# Fitting a helical minibinder to MoaD

How does a small protein grip a surface where prolines and oily side chains mingle with arginines and exposed backbone? Nonpolar groups need a close match in shape, while polar groups need new partners for any water they give up. That is the problem posed by this site on MoaD, a bacterial molybdenum cofactor biosynthesis protein.

The target sequence: MPTFRIPTPLRPYSGGNSQVQVSGDTVGDALDDLTGRYPELRQHLYDGHQLRNFVNIYLNQEDIRYGEGVATTVEEDDTLMIVPSIAGG

The 64-residue starting binder: NPISLDDEYKYSEEIVAAILDQARILVRMIRNGGGSSKETIEQLEFLLIFLEDVIKQLEEEAAQ

Here is the predicted structure of the unmutated complex.
Amino acid sequence: MPTFRIPTPLRPYSGGNSQVQVSGDTVGDALDDLTGRYPELRQHLYDGHQLRNFVNIYLNQEDIRYGEGVATTVEEDDTLMIVPSIAGG
Amino acid sequence: NPISLDDEYKYSEEIVAAILDQARILVRMIRNGGGSSKETIEQLEFLLIFLEDVIKQLEEEAAQ
Repeated sequence: MPTFRIPTPLRPYSGGNSQVQVSGDTVGDALDDLTGRYPELRQHLYDGHQLRNFVNIYLNQEDIRYGEGVATTVEEDDTLMIVPSIAGG
Repeated sequence: NPISLDDEYKYSEEIVAAILDQARILVRMIRNGGGSSKETIEQLEFLLIFLEDVIKQLEEEAAQ
């Protein structure tokens, strides 16, 4: 299963976990699984049904925006990382 | 760009550079647009989350 790495200041909102295993076939599915289990974490990452415009995801250290965004396919043993992405860059 | 398995949460040099680059982008946006102060604060607060992790990583490396 792919794994989300959680930045330290957000870990209180993911049950204290530094890493969370997730299910799903895409980055979007993995985000839905993560934030469905941790609603407080969702509030930091989402604006309604979409990621906040300054929240981005790296899949195996690659920016998903250079791929298919949240539709990017995830595979078993992939690592997902939450990163900042300030608009205009 | 290997991430050590012994380190629970370490950013690669490329990820650290990406985090720091977001700080440069935010400065440019403030200078060019004067931006909504609410949006700017939210972006800065989110960026601070990752800068704190970078600092913690450097502190841990210095303590080894």

The binder meets the target with a loop and two helices. The loop lies against the target's Arg5 to Pro7 and Met81. The first helix runs from the target's Tyr58 and Gln61 to its Pro84, Ser85 and Ile86, near the tail. The second spans the target's Pro7 to Leu10, Phe54 and Pro84.

Every structure and outcome here is a computed view of the interface, not a laboratory measurement. Each round starts from the best design so far, called the parent, and is compared with it.

## Round 1: Tyr9 to Asp

The binder's loop residue Tyr9 rests against the target's Arg5, Ile6 and Pro7. Is the Asp variant a stronger or weaker binder than the parent?

Neither: it is predicted to be about on par. Asp9 trades those contacts for a salt bridge with the target's Arg11, and the binder's Glu39 gains a hydrogen bond to the target's Asn53. The polar gains may simply offset the lost packing. The parent stays.

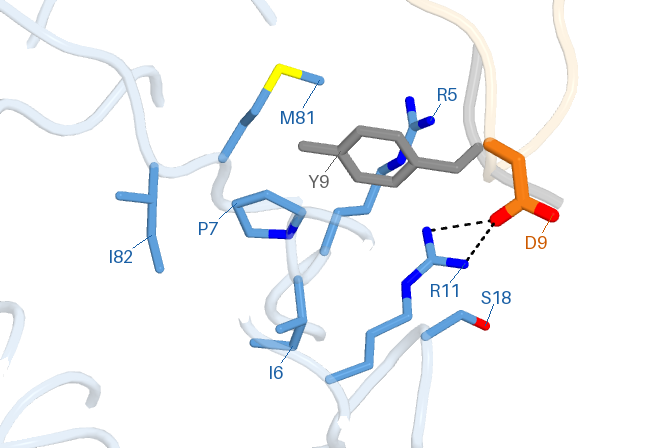
Tyr9 to Asp near the target's Arg5, Pro7 and Arg11, with the old side chain gray, the new one orange and target residues blue. These views use one predicted model apiece and draw its polar contacts as dashes; the description keeps to bonds found in a majority of the models.

## Round 2: Asn1 to Pro and Met29 to Lys

The binder's Asn1 has no lasting contact with the target, and Met29, in the first helix, grazes the target's Ile86 and Ala87. Can this variant out-bind the parent?

No, the prediction is a tie. Pro1 remains uninvolved, and Lys29 only brushes the target's Gly89. Both positions seem too peripheral for these substitutions to matter, and neither is kept.

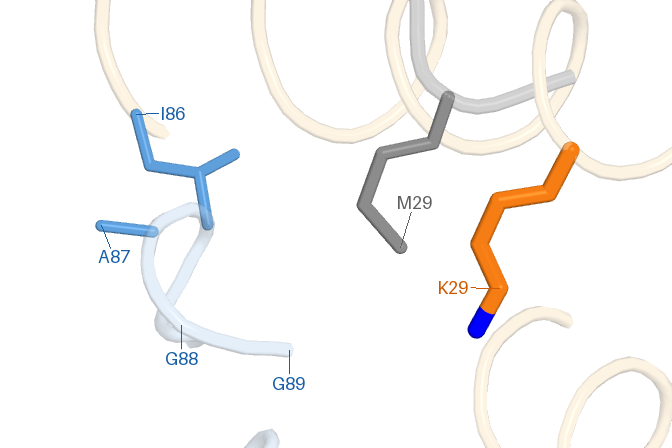
Met29 to Lys beside the target's Ile86 through Gly89.

## Round 3: Ser12 to Met and Ile25 to Val

Ser12, in the binder's loop, lightly touches the target's Gln61, while Ile25, in the first helix, skims the target's tail from Ile86 to Gly89. True or false: these substitutions would cost some binding.

True, predicted binding drops, and the parent stays. The variant has no reliable placement on the target, so contacts cannot explain why. Methionine may crowd the loop, or valine may cover the tail less well.

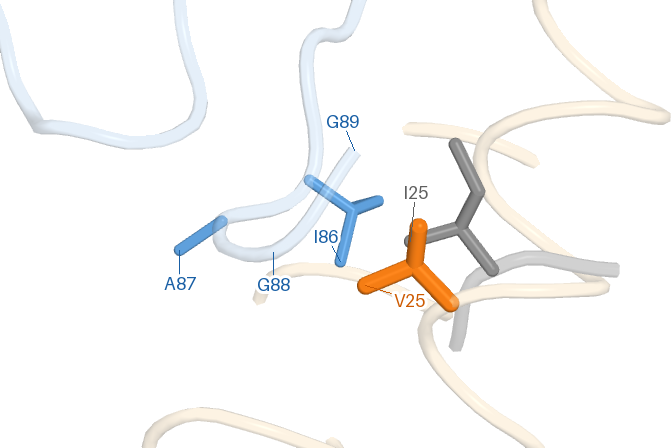
Ile25 to Val, laid onto the parent's pose, near the target's Ile86 through Gly89.

## Round 4: Ala18 to Val

Ala18, in the binder's first helix, just reaches the target's Tyr58. What's the verdict on valine here?

Favorable: predicted binding is stronger. Val18 lightly touches the target's Val83 as well as Tyr58. Its extra methyl groups plausibly fill a little space beside these side chains, although the contacts remain slight. This variant becomes the parent.

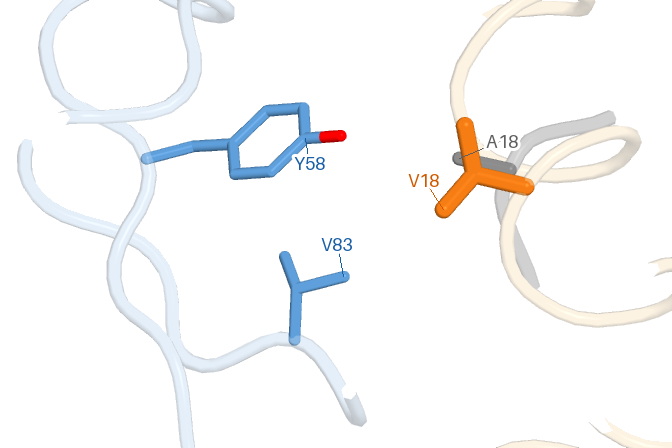
Ala18 to Val with the target's Tyr58 and Val83.

## Round 5: Glu59 to Arg

Glu59 sits late in the binder's second helix, with no regular partner on the target. How does arginine here alter recognition?

Predicted recognition worsens sharply, and the variant cannot be placed with confidence. No lost contact accounts for this. Reversing the charge might disturb the binder's own electrostatics or its attraction to a site bearing arginines. Glu59 stays.

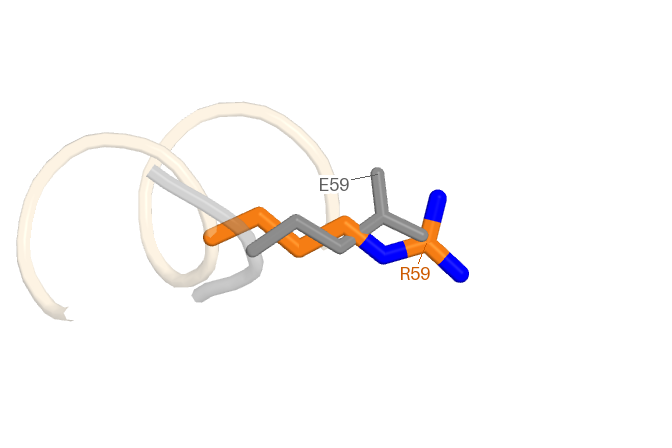
Glu59 to Arg, with no target residue close enough to draw.

## Round 6: Phe50 to Pro

Phe50, in the binder's second helix, nestles against the target's Pro7, Ile82, Val83 and Pro84. Does proline make a stronger or weaker binder?

A far weaker one, by prediction, with no dependable binding geometry. Proline removes the aromatic ring and lacks the backbone NH that a helix uses for hydrogen bonding, so both packing and fold probably suffer. The substitution is dropped.

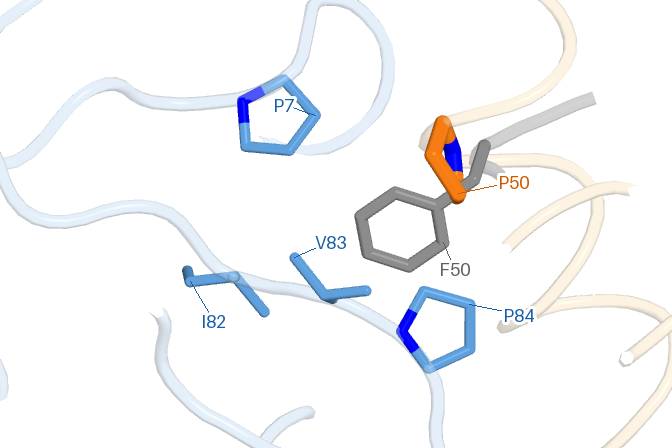
Phe50 to Pro among the target's Pro7, Ile82, Val83 and Pro84.

## Round 7: Tyr9 to Asp and Leu44 to Ala

In the current parent, Tyr9 leans on the target's Arg5, and Leu44, in the second helix, makes no sustained target contact. Can this pair of substitutions beat the parent?

No, predicted binding is level, and neither is kept. Asp9 forms a salt bridge with the target's Arg11 and a backbone hydrogen bond to its Arg5. The binder's Gln43 gains a hydrogen bond to the backbone of the target's Ala87, but the binder's Glu52 loses its packing against the target's Pro9. Gains and losses appear to balance.

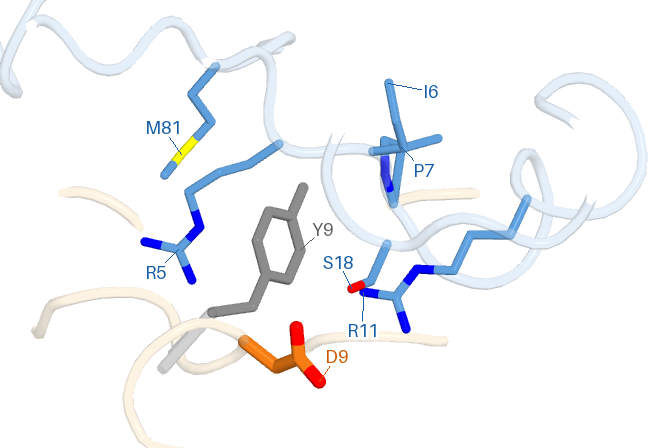
Tyr9 to Asp near the target's Arg5, Pro7 and Arg11.

## Round 8: Tyr9 to Asn and Ile25 to Ala

The parent's Tyr9 contacts the target's Arg5, and its Ile25 lies against the target's Ile86 and Gly88. True or false: shrinking both would cost binding.

False; predicted binding is retained, though the parent stays. Asn9 only grazes Arg5, but the binder's Lys10 gains a backbone hydrogen bond to it. Ala25 still meets the target's Ile86 and reaches its Gly89. The tail seems able to settle against a smaller residue, so lost bulk alone is an unlikely explanation for round 3.

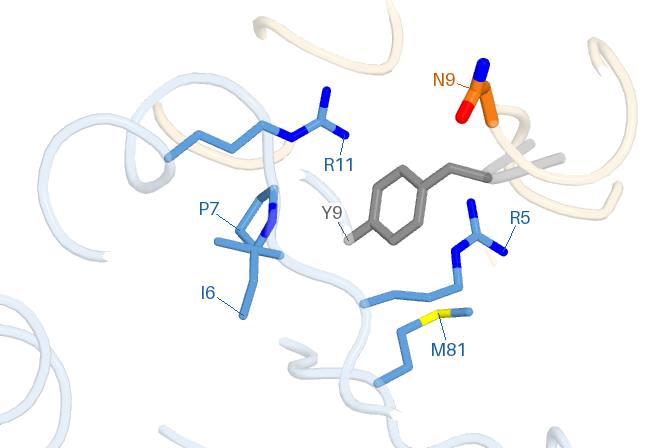
Tyr9 to Asn beside the target's Arg5, Ile6 and Pro7.

## Round 9: Leu26 to Trp

Leu26, in the binder's first helix, sits against the target's Ile86. What's the binding verdict on tryptophan?

Indifferent: no real change is predicted. Trp26 keeps no consistent contact with the target, which suggests that the leucine's contact can be spared when its neighbors are intact. The parent keeps Leu26.

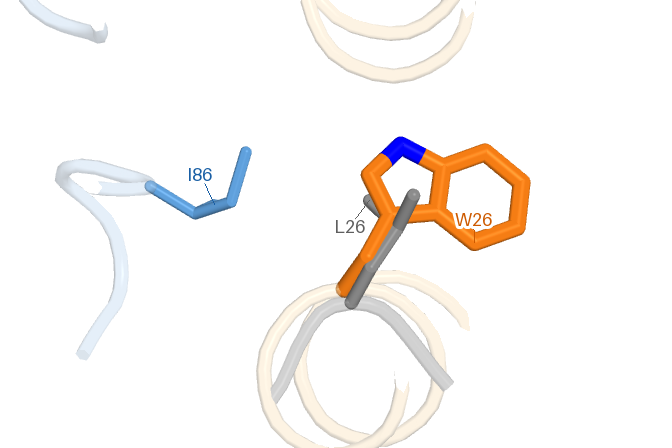
Leu26 to Trp near the target's Ile86.

## Round 10: Leu26 to Trp and Gln43 to Trp

The binder's Leu26 touches the target's Ile86, and Gln43, in the second helix, touches both that residue and the target's Phe54. How does a pair of tryptophans alter recognition?

It worsens in the prediction, and the pair is discarded. Trp43 keeps the glutamine's partners, but Trp26 is disengaged and the binder's Gln22 loses its packing against Ile86. Since Trp26 alone is neutral, the loss points to Trp43, at least in this combination. Two large rings may crowd the space around Ile86.

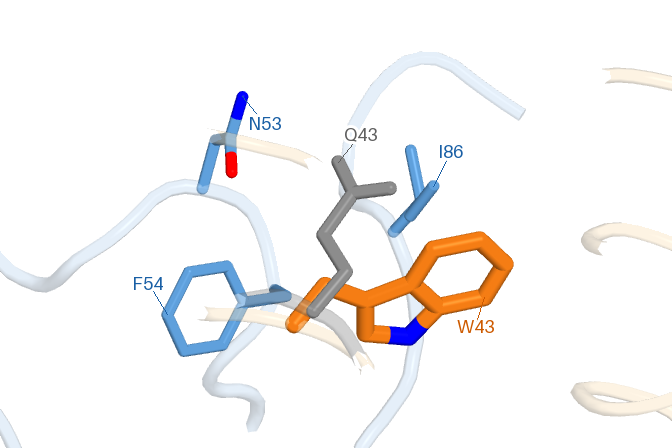
Gln43 to Trp with the target's Asn53, Phe54 and Ile86.

## Round 11: Glu8 to Trp and Leu26 to Tyr

The binder's loop residue Glu8 brushes the target's Gln19, while its Leu26 meets the target's Ile86. Is this variant stronger or weaker than the parent?

Much weaker, as computed, and its position on the target is too uncertain to read contacts from. Position 26 tolerates tryptophan, so size alone is a poor explanation. Losing the loop's negative charge might matter, but the two effects cannot be separated. Neither substitution is kept.

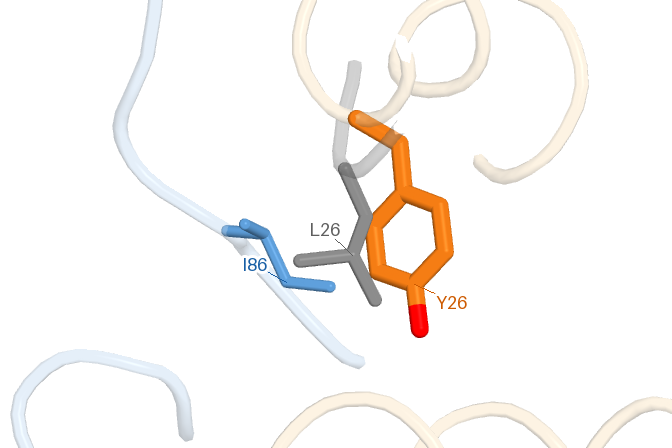
Leu26 to Tyr, laid onto the parent's pose, beside the target's Ile86.

## Round 12: Leu47 to Tyr

Leu47, in the binder's second helix, fits against the target's Pro84 and Ile86. Can a tyrosine variant out-bind the parent?

No, it is predicted to fall far short, and no convincing bound arrangement emerges. A rigid ring tipped with a hydroxyl probably fits badly into this nonpolar space. Leu47 stays.

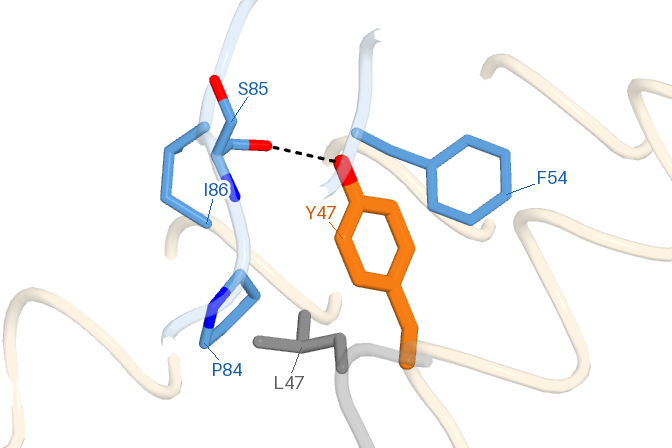
Leu47 to Tyr among the target's Phe54, Pro84, Ser85 and Ile86.

## Round 13: Tyr9 to Gln and Phe50 to Pro

The binder's Tyr9 rests on the target's Arg5, and its Phe50 on the target's Pro7 and Ile82 through Pro84. True or false: replacing both would cost binding.

True, and the predicted loss is large, leaving no trustworthy pose. Pro50 alone does similar damage in round 6, so it is probably sufficient here, and little can be learned about Gln9. The parent is unchanged.

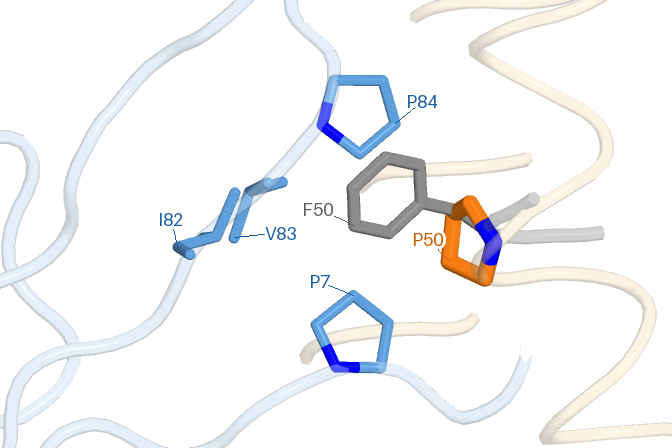
Phe50 to Pro facing the target's Pro7 and Ile82 through Pro84.

## Round 14: Leu47 to Phe

The binder's Leu47 contacts the target's Pro84 and Ile86. What's the verdict on phenylalanine?

Unfavorable: modelled binding is weaker, so leucine remains. Phe47 holds Pro84 but not Ile86. Packing is also lost between the binder's Gln22, Gln43 and Glu52 and the target's Pro84, Ile86 and Pro9, respectively. The ring may wedge the surfaces apart, and tyrosine's larger loss suggests an added penalty for its hydroxyl.

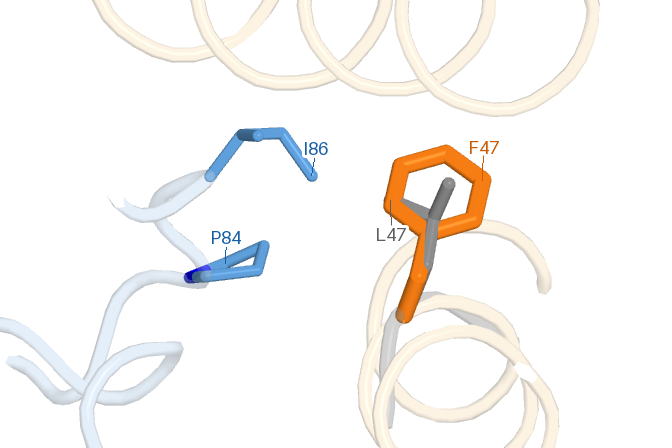
Leu47 to Phe against the target's Pro84 and Ile86.

## Round 15: Tyr9 to Asp and Asp21 to Arg

The binder's Tyr9 lies on the target's Arg5, while Asp21, in the first helix, has no stable target partner. How do these substitutions alter recognition?

Predicted recognition improves, and both pass into the new parent. Asp9 again pairs with the target's Arg11, and Arg21 just reaches the target's Gly89. The binder's Lys10 gains a backbone hydrogen bond to Arg5, and its Gln22 gains a hydrogen bond to the backbone of Gly89.

Arginine may suit the negatively charged end of the target chain better than aspartate does. The earlier ties with Asp9 suggest that Arg21 matters, but it is not tested alone, so the gain belongs to the pair.

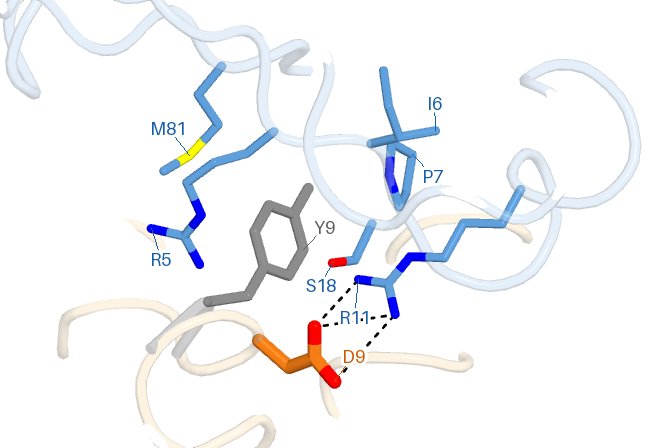
Tyr9 to Asp with the target's Arg5, Arg11 and Ser18.

## Round 16: Gln22 to Lys and Ile25 to Thr

In the binder's first helix, Gln22 lies along the target's Pro84 to Ile86 and hydrogen bonds to the backbone of Ile86 and Gly89. The binder's Ile25 also rests on those last two residues. Is the variant stronger or weaker?

Far weaker, the prediction says, and it is set aside. Lys22 still touches Ser85 and Ile86 but loses Pro84 and the hydrogen bonds. Thr25 merely grazes Ile86, and the binder's Gln43 loses its packing there. Lysine cannot both donate and accept hydrogen bonds as an amide does, which may loosen the tail, though the more polar threonine could share the blame.

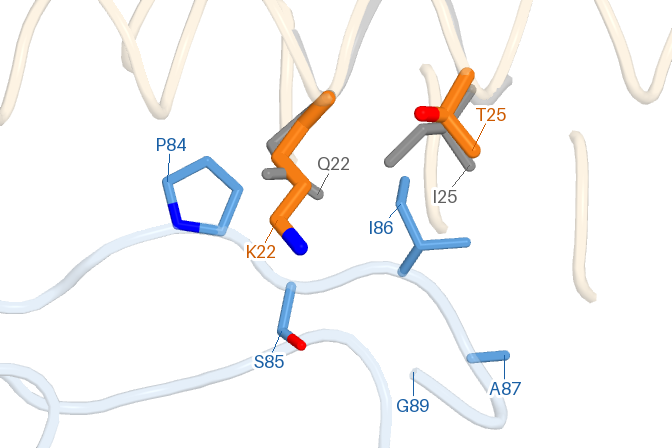
Gln22 to Lys and Ile25 to Thr along the target's Pro84, Ser85, Ile86 and Gly89.

## Round 17: Glu52 to Val

Glu52, in the binder's second helix, leans on the target's Pro9. Can the valine variant out-bind the parent?

Yes, it is predicted to, and the substitution is kept. Val52 also sits on Pro9, where a nonpolar side chain plausibly suits the proline ring better than a charged one. Elsewhere, the binder's Glu8 gains a hydrogen bond to the target's Gln19, while the binder's Phe50 loses its packing against the target's Val83.

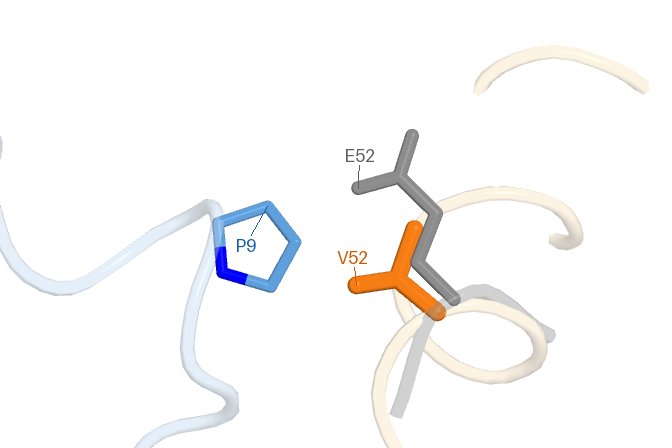
Glu52 to Val beside the target's Pro9.

## Tyr9 to Asp, Ala18 to Val, Asp21 to Arg and Glu52 to Val together

The best design carries these four substitutions. Its predicted binding is far better than the starting binder's, and its interface is modelled with confidence.

The final sequence: NPISLDDEDKYSEEIVAVILRQARILVRMIRNGGGSSKETIEQLEFLLIFLVDVIKQLEEEAAQ

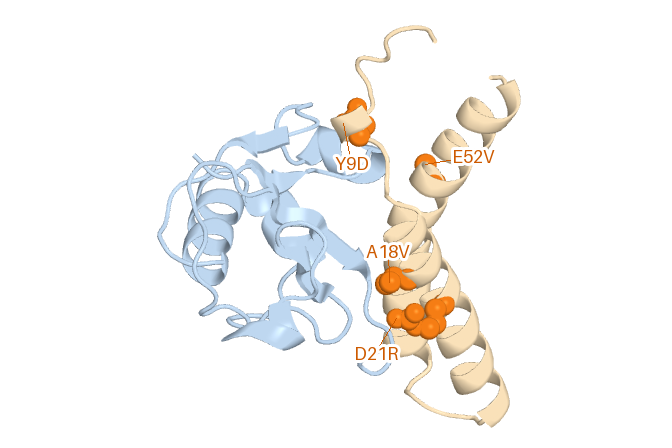
The whole final complex, with the target pale blue, the binder pale orange and the side chains that differ from the start as orange spheres.

## What MoaD wants from a binder

The predictions favor a closely fitted nonpolar center. The binder's Phe50 spans the target's Pro7, Ile82 and Pro84, and leucine at binder position 47 suits Pro84 better than either aromatic replacement. The binder's Tyr11, Ile15, Ile19, Phe46 and Ile49 add packing, and its Asp53 hydrogen bonds to the target's Thr8, although none of these is varied. At the edges, valine is favored at binder positions 18 and 52.

Around that center, the predictions favor matched polar groups. The best design holds the backbone of the target's tail with Gln22 and keeps Gln43 against the target's Phe54 and Ile86. It combines Asp9, facing the target's Arg11, with Arg21 near the target's chain end, though binder position 9 accepts several side chains.

The predictions argue against proline at binder position 50, aromatic rings at 47 and arginine at 59, even though the last lies outside the interface. They also disfavor four pairs in the binder: Met12 with Val25, Trp8 with Tyr26, Trp26 with Trp43, and Lys22 with Thr25. Each pair alters a neighbor of the target's Ile86, so that region deserves care.